Side-chain preferences of a nanobody against a Clostridium protein

The starting design was a 117-residue nanobody set against a mostly helical surface of its target, a putative Se/S carrier protein-like domain-containing protein from Clostridium. All structures and binding effects described here were predicted, and none was measured.

Target sequence: METIYIITFHSANNSLLAYKLLKNCRLKVVMIQTPCRLSAGCARSIEVKEKDIDTAVSTIKENSLSIQGIYKKFINPNTRRYDYVEVYY

Starting nanobody: EVQLVESGGGLVQPGRSLTLSCAASGSIFNLNQAGWYRQAPGKQRELVAAIVGEDAFYADSVKGRFTISRDNAKNSIYLQMNSLRPEDTALYYCARLKTPLSTKDYWGQGTQVTVSS

Structure prediction before any mutation:
């Protein structure tokens, strides 16, 4: 199972701009509703696969867009639901 | 060789307007992903407005007051700044937004905007 990452943002404008930039770079990214466990309000987030996370994060940071958090998504073996752990870049 | 030249800054009173211009020169400068940044003394540079493709994006602090536009025939982008406030005082830069395919990072001198009584 390939590891999935979620990048969260402080504002909807930042998430939309980041999404558009990454798509223009031909990265396979998906705009999602931020999971409730990670929500800091009315938020959209970017889902990206492990092979692209380094490129995605560097592109966002190089354009002075602030990231709220980066999370690794996994299936919790005890609950069999998605869970998240924060990682740092 | 690509150059970005900002102009249109100045000293204005609060509530007034300014239009900043950014002309790009060189062979092909793609303004499909370009924007305006600003940096006030003692603060980090922030993205104020951007155009990516046909979409415009704004920082929350300027939304509704600033408008970014592009004139492809003149290879230029503009920033219309209305209802200016003292906190808009900064050095304003235009730049192409960076991608993993671009290795060149270039900033011009910027244009100073000062909003004061």
């Amino acid at each position: 199972m390939e590891t999935i990452y979620i990048i969260t943002f402080h504002s909807a404008n930042n998430s939309l701009l980041a999404y558009k930039l990454l798509k223009n770079c031909r990265l396979k990214v998906v705009m999602i509703q931020t999971p409730c466990r990670l929500s800091a309000g009315c938020a959209r987030s970017i889902e990206v696969k492990e092979k692209d996370i380094d490129t995605a994060v560097s592109t966002i940071k190089e354009n002075s867009l602030s990231i709220q958090g980066i999370y690794k998504k996994f299936i919790n073996p005890n609950t069999r639901r998605y869970d998240y752990v924060e990682v740092y870049y | 060789e690509v150059q970005l030249v900002e102009s249109g800054g100045g000293l204005v009173q609060p509530g007034r307007s300014l239009t900043l211009s950014c002309a790009a020169s060189g062979s092909i400068f793609n303004l499909n992903q370009a924007g305006w940044y600003r940096q006030a003394p003692g603060k980090q540079r922030e993205l104020v407005a951007a155009i990516v493709g046909e979409d415009a994006f704004y920082a929350d602090s300027v939304k509704g007051r600033f408008t970014i536009s592009r004139d492809n025939a003149k290879n230029s982008i503009y920033l219309q700044m209305n209802s200016l406030r003292p906190e808009d005082t900064a050095l304003y830069y235009c730049a192409r937004l960076k991608t993993p395919l671009s290795t060149k990072d270039y900033w011009g001198q910027g244009t100073q905007v000062t909003v004061s009584s």

Residues are numbered sequentially along each chain, not by an antibody scheme. Two binder loops, CDR2 and CDR3, made most of the contacts. In CDR2, Ala50, Val52 and Phe57 together covered target Leu16, Leu17 and Lys20, while Asp55 formed a salt bridge with that lysine. The binder's Tyr58 backbone and framework Asp60 hydrogen-bonded to target Asn13. In CDR3, Leu97 rested on target Leu21, Thr99 and Pro100 met target Cys25, and Pro100 also reached target Thr55. Binder Lys98 lay against target Glu62 and bonded through its backbone to target Asn63. Each round mutated the best design so far, called the parent, and was compared with it.

Round 1 changed serine 102 to valine and lysine 104 to leucine, and the variant was predicted to bind much worse. Neither CDR3 residue had touched the target consistently, yet with these hydrophobic replacements the nanobody could no longer be placed reliably. The contacts did not explain the loss.

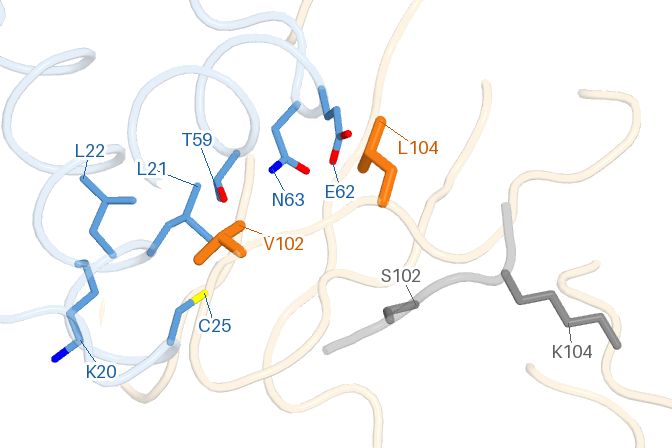
Serine 102 to valine and lysine 104 to leucine, overlaid on the parent's pose, with old side chains gray, new ones orange and target residues, including Leu21, Cys25 and Glu62, blue. Dashes in these pictures mark polar contacts in a single prediction; the description keeps to bonds found in a majority of the models.

In round 2, tyrosine 58 to asparagine and lysine 98 to glutamine sent computed binding sharply down. Both original residues had hydrogen-bonded through their backbones, which other side chains could in principle allow, but no dependable binding mode emerged. Lost packing against target Glu62 or altered loop shape may have contributed.

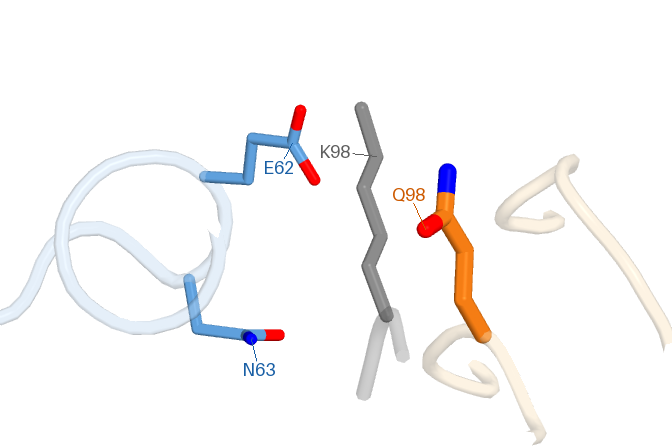
Lysine 98 to glutamine, overlaid on the parent's pose beside target Glu62 and Asn63.

Round 3 combined glycine 53 to aspartate with lysine 104 to glutamate and was computed to be unfavorable. Neither position had a lasting contact to lose, and the variant's placement was uncertain. Both mutations made the binder more negative, but their effects could not be separated here.

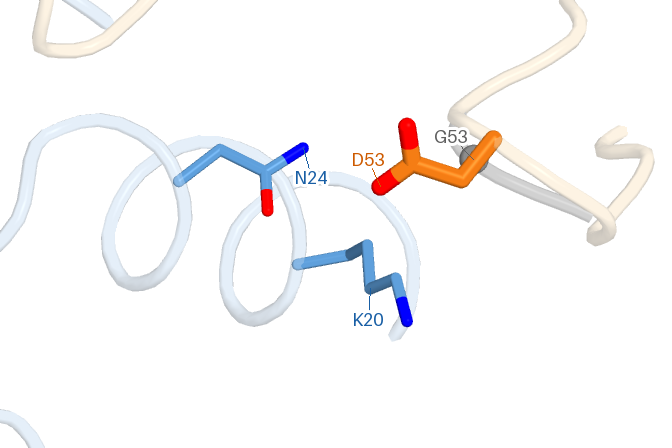
Glycine 53 to aspartate, overlaid on the parent's pose near target Lys20 and Asn24.

Round 4, isoleucine 28 to serine with aspartate 105 to serine, was predicted to strengthen binding. Neither site, one in CDR1 and one in CDR3, engaged the target before or after. Binder framework Tyr37 now packed against target Asn63, so the benefit may have been indirect. This variant replaced the starting design as parent.

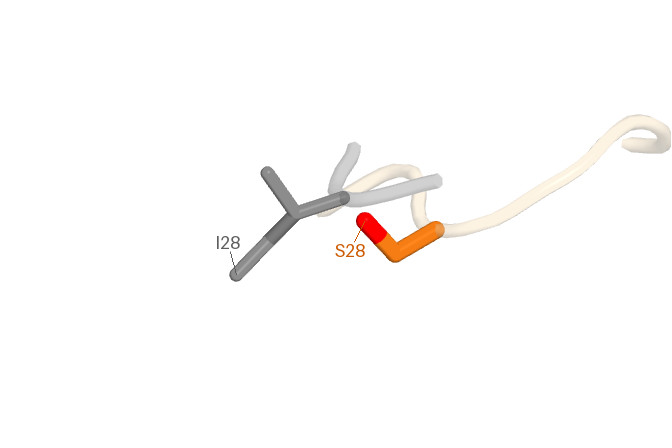
Isoleucine 28 to serine, with no target residue near enough to draw.

Changing glutamine 33 to serine and lysine 98 to arginine in round 5 was predicted to be neutral. Binder Gln33 had only grazed target Leu21 and Asn24, and serine lost that touch. Arginine kept the lysine's contacts and added a salt bridge to target Glu62. Either both effects were small or they cancelled, and the parent stayed.

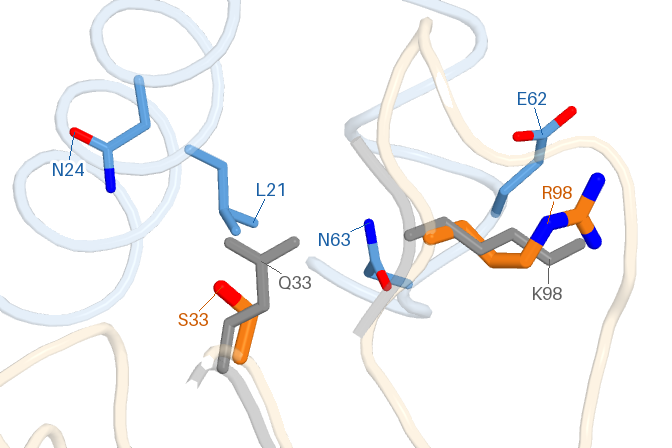
Glutamine 33 to serine and lysine 98 to arginine, with target Leu21, Asn24, Glu62 and Asn63.

Round 6 made one mutation, leucine 97 to isoleucine, and computed binding went far down. The leucine had fitted against target Leu21 and Asn63, whereas the variant had no well-defined position on the target. Isoleucine is the same size and also hydrophobic, but branches closer to the backbone, which suggested that this site depended on shape.

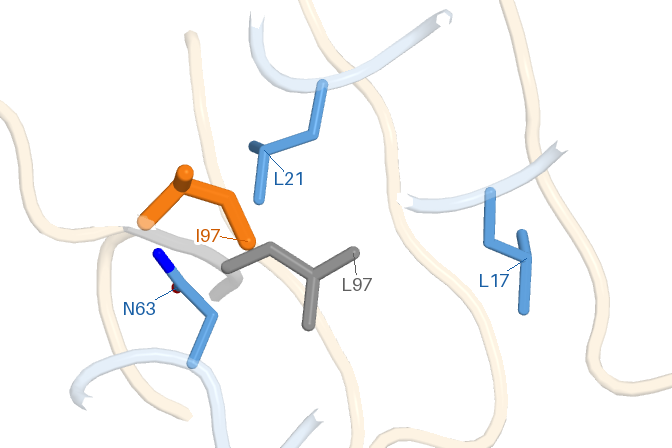
Leucine 97 to isoleucine among target Leu17, Leu21 and Asn63.

In round 7, valine 52 to glutamate and phenylalanine 57 to isoleucine were predicted to be strongly deleterious together. The valine had touched target Lys20, and the ring had spanned target Leu16, Leu17 and Lys20. No trustworthy complex was obtained. Adding a charge beside this largely nonpolar patch while shrinking its cover plausibly spoiled the packing.

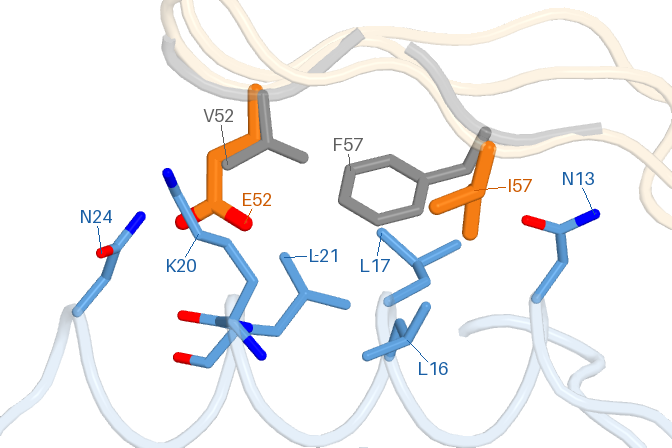
Valine 52 to glutamate and phenylalanine 57 to isoleucine, overlaid on the parent's pose by target Leu16, Leu17 and Lys20.

Round 8 changed lysine 98 to threonine and threonine 99 to glutamine, a pair predicted to weaken binding. The original residues had lain against target Glu62 and Cys25, respectively, and the new contacts could not be assigned. Position 98 may have become too short, or position 99 too long and polar.

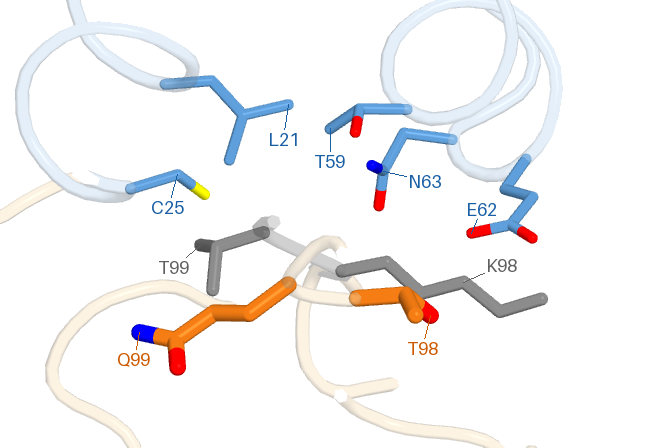
Lysine 98 to threonine and threonine 99 to glutamine, near target Cys25, Glu62 and Asn63.

With threonine 99 to asparagine and lysine 104 to histidine, the round 9 variant was predicted to bind worse. Its placement was doubtful. Asparagine, like glutamine, lacks the methyl group that may have suited threonine to target Cys25, although the mutation at the noncontacting position 104 could also have been responsible.

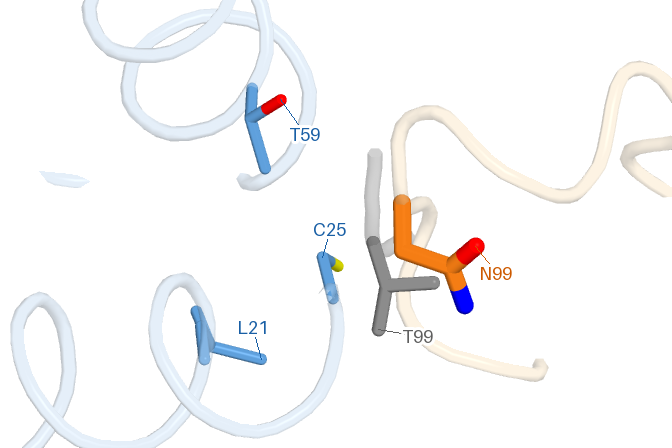
Threonine 99 to asparagine beside target Leu21, Cys25 and Thr59.

Round 10 paired tyrosine 58 to leucine with lysine 98 to arginine and left computed binding about level. Both backbone hydrogen bonds, to target Asn13 and Asn63, survived, as did the packing on target Glu62. A residue that binds through its backbone can often accept another side chain. The parent was retained.

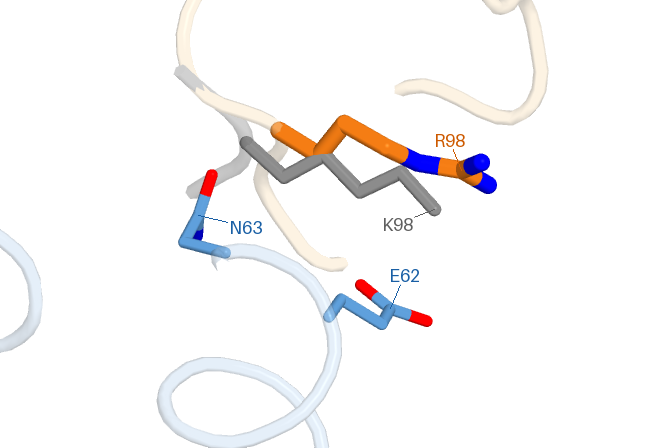
Lysine 98 to arginine beside target Glu62 and Asn63.

Round 11, tyrosine 58 to glutamine with leucine 97 to tryptophan, was computed to be highly unfavorable. The parent's contacts from these sites to target Asn13, Leu21 and Asn63 gave way to an unresolved interface. Tryptophan was probably too bulky for the leucine's place, though the glutamine may have added to the damage.

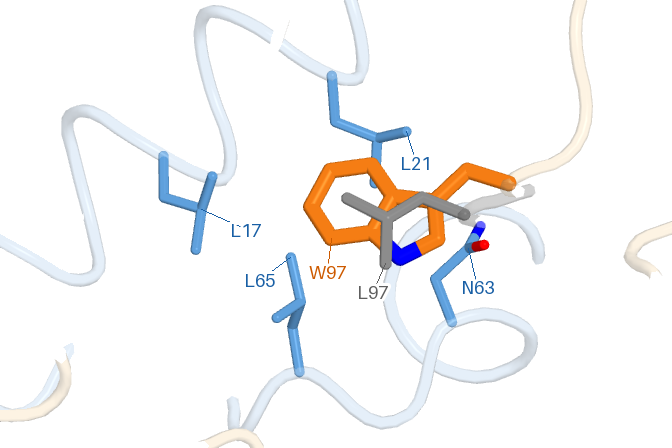
Leucine 97 to tryptophan among target Leu17, Leu21, Asn63 and Leu65.

Round 12 introduced glycine 53 to aspartate alone, and computed binding went up. Where glycine had offered no side chain, aspartate packed against target Lys20, formed a salt bridge with it and hydrogen-bonded to target Asn24. Binder Lys98 also gained a hydrogen bond to the backbone of target Glu62. The target lysine now had two acidic partners, binder Asp53 and Asp55, and the mutation was carried forward. This pointed to binder Glu104 as the liability in round 3, although the parents differed.

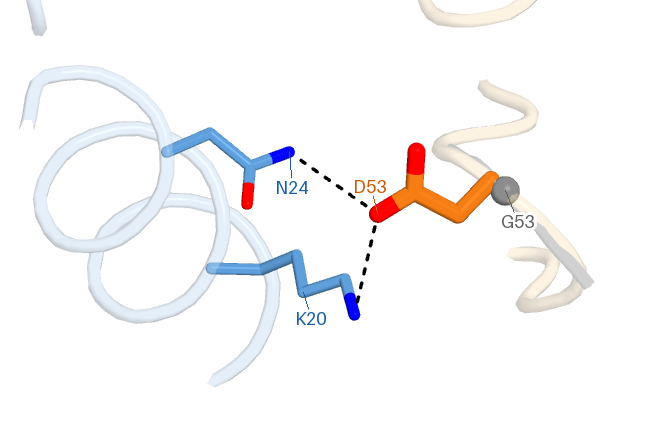
Glycine 53 to aspartate with target Lys20 and Asn24.

In round 13, aspartate 53 to phenylalanine and leucine 97 to arginine were predicted to weaken binding greatly. The nanobody found no settled orientation. Phenylalanine could not reproduce the polar bonds to target Lys20 and Asn24, and arginine would bring a charge toward target Leu21, so either mutation could have been costly.

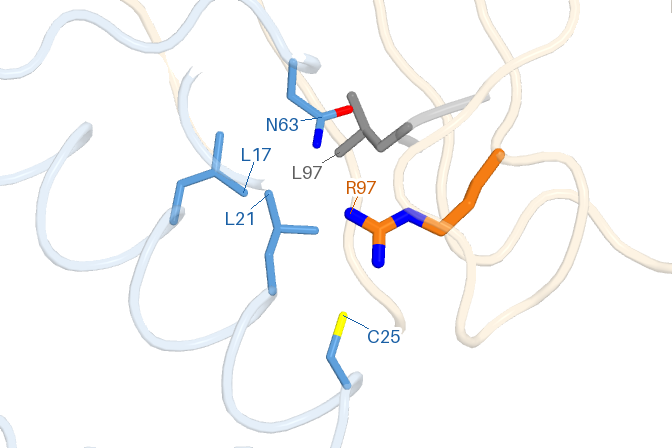
Leucine 97 to arginine, overlaid on the parent's pose near target Leu17, Leu21, Cys25 and Asn63.

Round 14 changed only phenylalanine 57 to asparagine, and the variant was predicted to bind much worse. No reliable interface remained. A small polar amide presumably could not replace a broad ring lying over target Leu16, Leu17 and Lys20, whose long stem is itself nonpolar. Unlike round 7, this result isolated the importance of the phenylalanine.

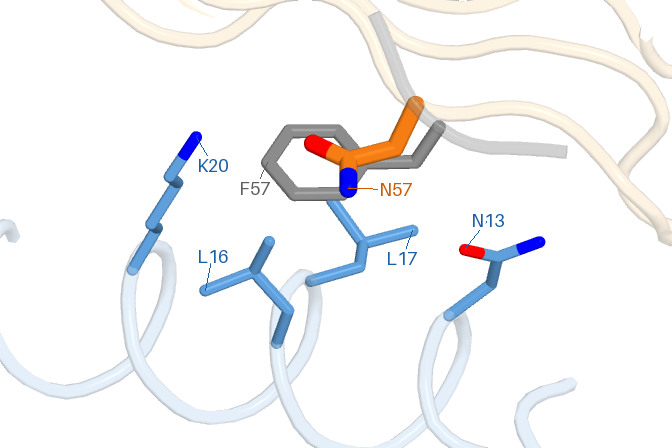
Phenylalanine 57 to asparagine by target Asn13, Leu16, Leu17 and Lys20.

Aspartate 55 to glutamine and alanine 56 to tyrosine, in round 15, drove computed binding steeply down. The salt bridge to target Lys20 dwindled to a faint touch, and the tyrosine, like the alanine, found no regular partner. In the binder framework, Tyr37 lost its hydrogen bond and packing with target Asn63, and Leu47 left target Leu65. New packing by binder Gln33, Val52 and Leu101 on target Leu21, Leu17 and Cys25, respectively, did not compensate. The missing charge was a plausible cause, but the added bulk might also have shifted the binder.

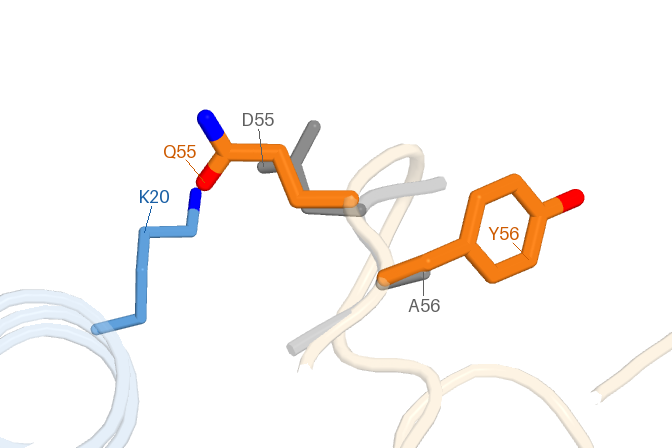
Aspartate 55 to glutamine and alanine 56 to tyrosine near target Lys20.

Round 16 combined lysine 98 to arginine with threonine 103 to proline and was predicted to be beneficial. Arginine retained the packing on target Glu62 and the backbone bond to target Asn63, but lost the hydrogen bond to the glutamate's backbone. Proline made no persistent contact, while binder Leu101 settled against target Cys25. Since arginine had appeared in two neutral pairs, stiffening of CDR3 by proline was a reasonable but untested explanation. Both mutations entered the parent.

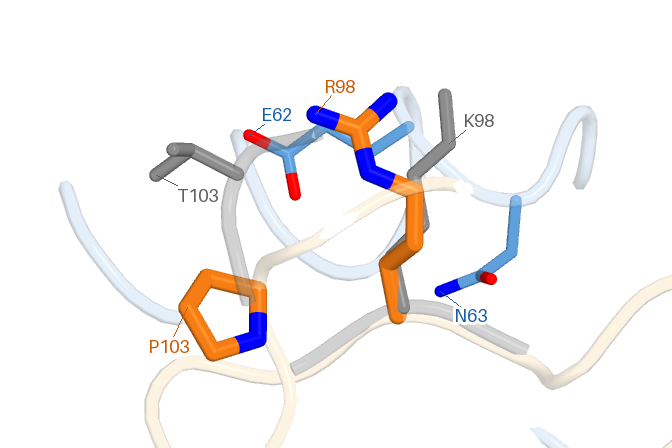
Lysine 98 to arginine and threonine 103 to proline, with target Glu62 and Asn63.

In round 17, serine 102 to leucine with lysine 104 to glutamate was computed to be very unfavorable. Neither original residue had held the target, and the variant could not be positioned with confidence, so the contacts offered no explanation. An effect on CDR3 shape or overall charge was possible.

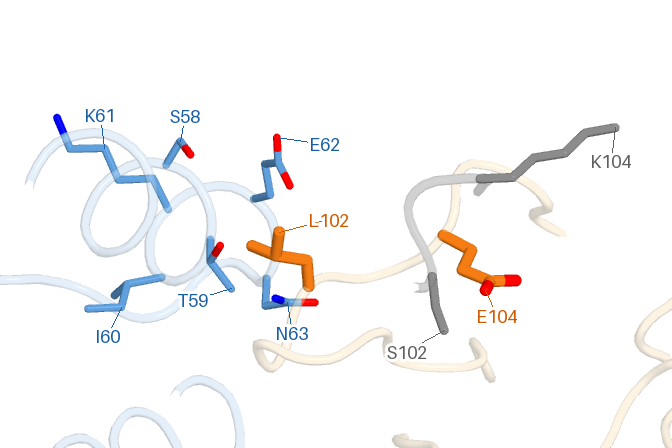
Serine 102 to leucine and lysine 104 to glutamate, overlaid on the parent's pose beside target Ser58 through Asn63.

Round 18 changed glutamine 33 to histidine and proline 100 to leucine, and was predicted to be severely deleterious. In the parent, the glutamine had hydrogen-bonded to target Asn24 and the proline had rested on target Cys25. The variant's arrangement was unclear. Losing either contact, or proline's restraint on the loop, could have mattered.

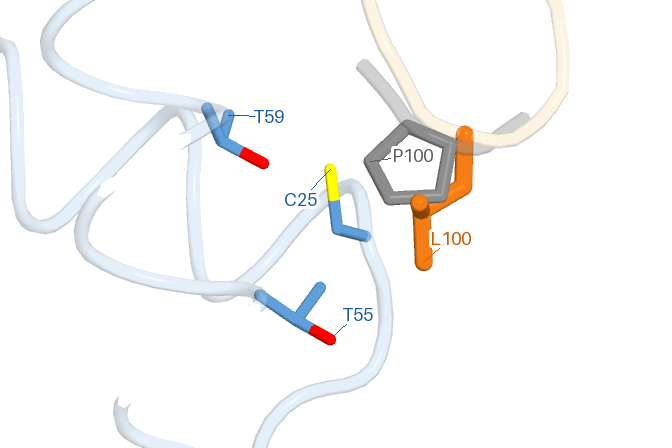
Proline 100 to leucine near target Cys25, Thr55 and Thr59.

Round 19 changed alanine 34 to methionine and returned arginine 98 to lysine, giving a variant predicted to bind better. Position 34 had no stable target contact in either form. Lysine kept the backbone bond to target Asn63 without the arginine's packing on target Glu62. The contacts did not account for the gain, though methionine may have improved packing within the nanobody. Both mutations were kept.

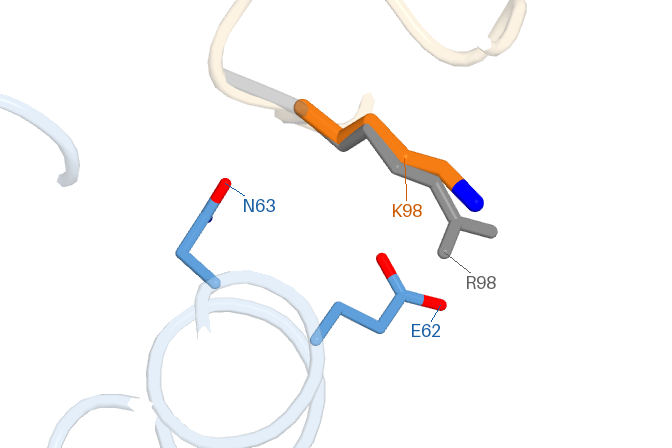
Arginine 98 to lysine beside target Glu62 and Asn63.

The round 19 variant ranked best in the series and was predicted to bind far better than the start, with a confidently modelled interface. It differed from the starting nanobody in carrying Ser28, Met34, Asp53, Pro103 and Ser105.

Final nanobody: EVQLVESGGGLVQPGRSLTLSCAASGSSFNLNQMGWYRQAPGKQRELVAAIVDEDAFYADSVKGRFTISRDNAKNSIYLQMNSLRPEDTALYYCARLKTPLSPKSYWGQGTQVTVSS

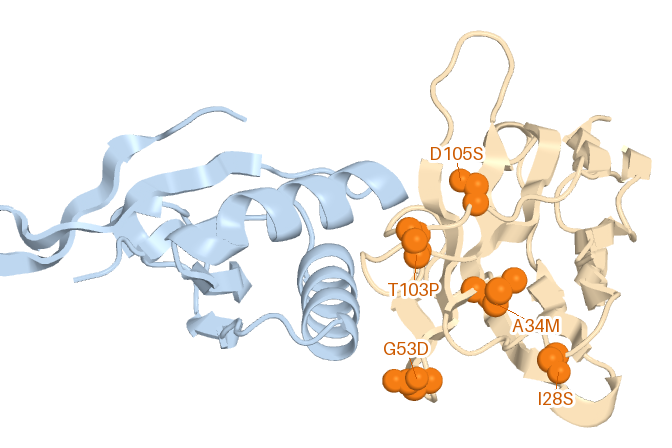
The whole final complex, with the target pale blue, the binder pale orange and side chains that differ from the start as orange spheres.

Against this target, the predictions favored closely fitted nonpolar side chains bordered by acidic ones. Binder Phe57, flanked by Ala50 and Val52, supplied a broad ring over target Leu16, Leu17 and Lys20, and binder Leu97 fitted target Leu21 and Asn63. Aspartates at binder positions 53 and 55 paired with target Lys20, the first also bonding to target Asn24. Binder Thr99, Pro100 and Leu101 gathered around target Cys25, while framework Tyr37 and Leu47 met target Asn63 and Leu65. The evidence was clearest for binder Asp53, Phe57 and Leu97, whose positions were each tested alone.

Binder positions 58 and 98 hydrogen-bonded through their backbones and allowed some choice: tyrosine or leucine at the first, lysine or arginine at the second. The predictions argued against reshaping binder Leu97, even to isoleucine, or giving up the ring of Phe57. Less certainly, because the mutations came in pairs, they disfavored adding a charge at binder position 52, removing either aspartate beside target Lys20, or replacing binder Thr99 or Pro100. They also favored keeping binder Lys104: it had no consistent target contact, yet every variant that replaced it was predicted to bind worse.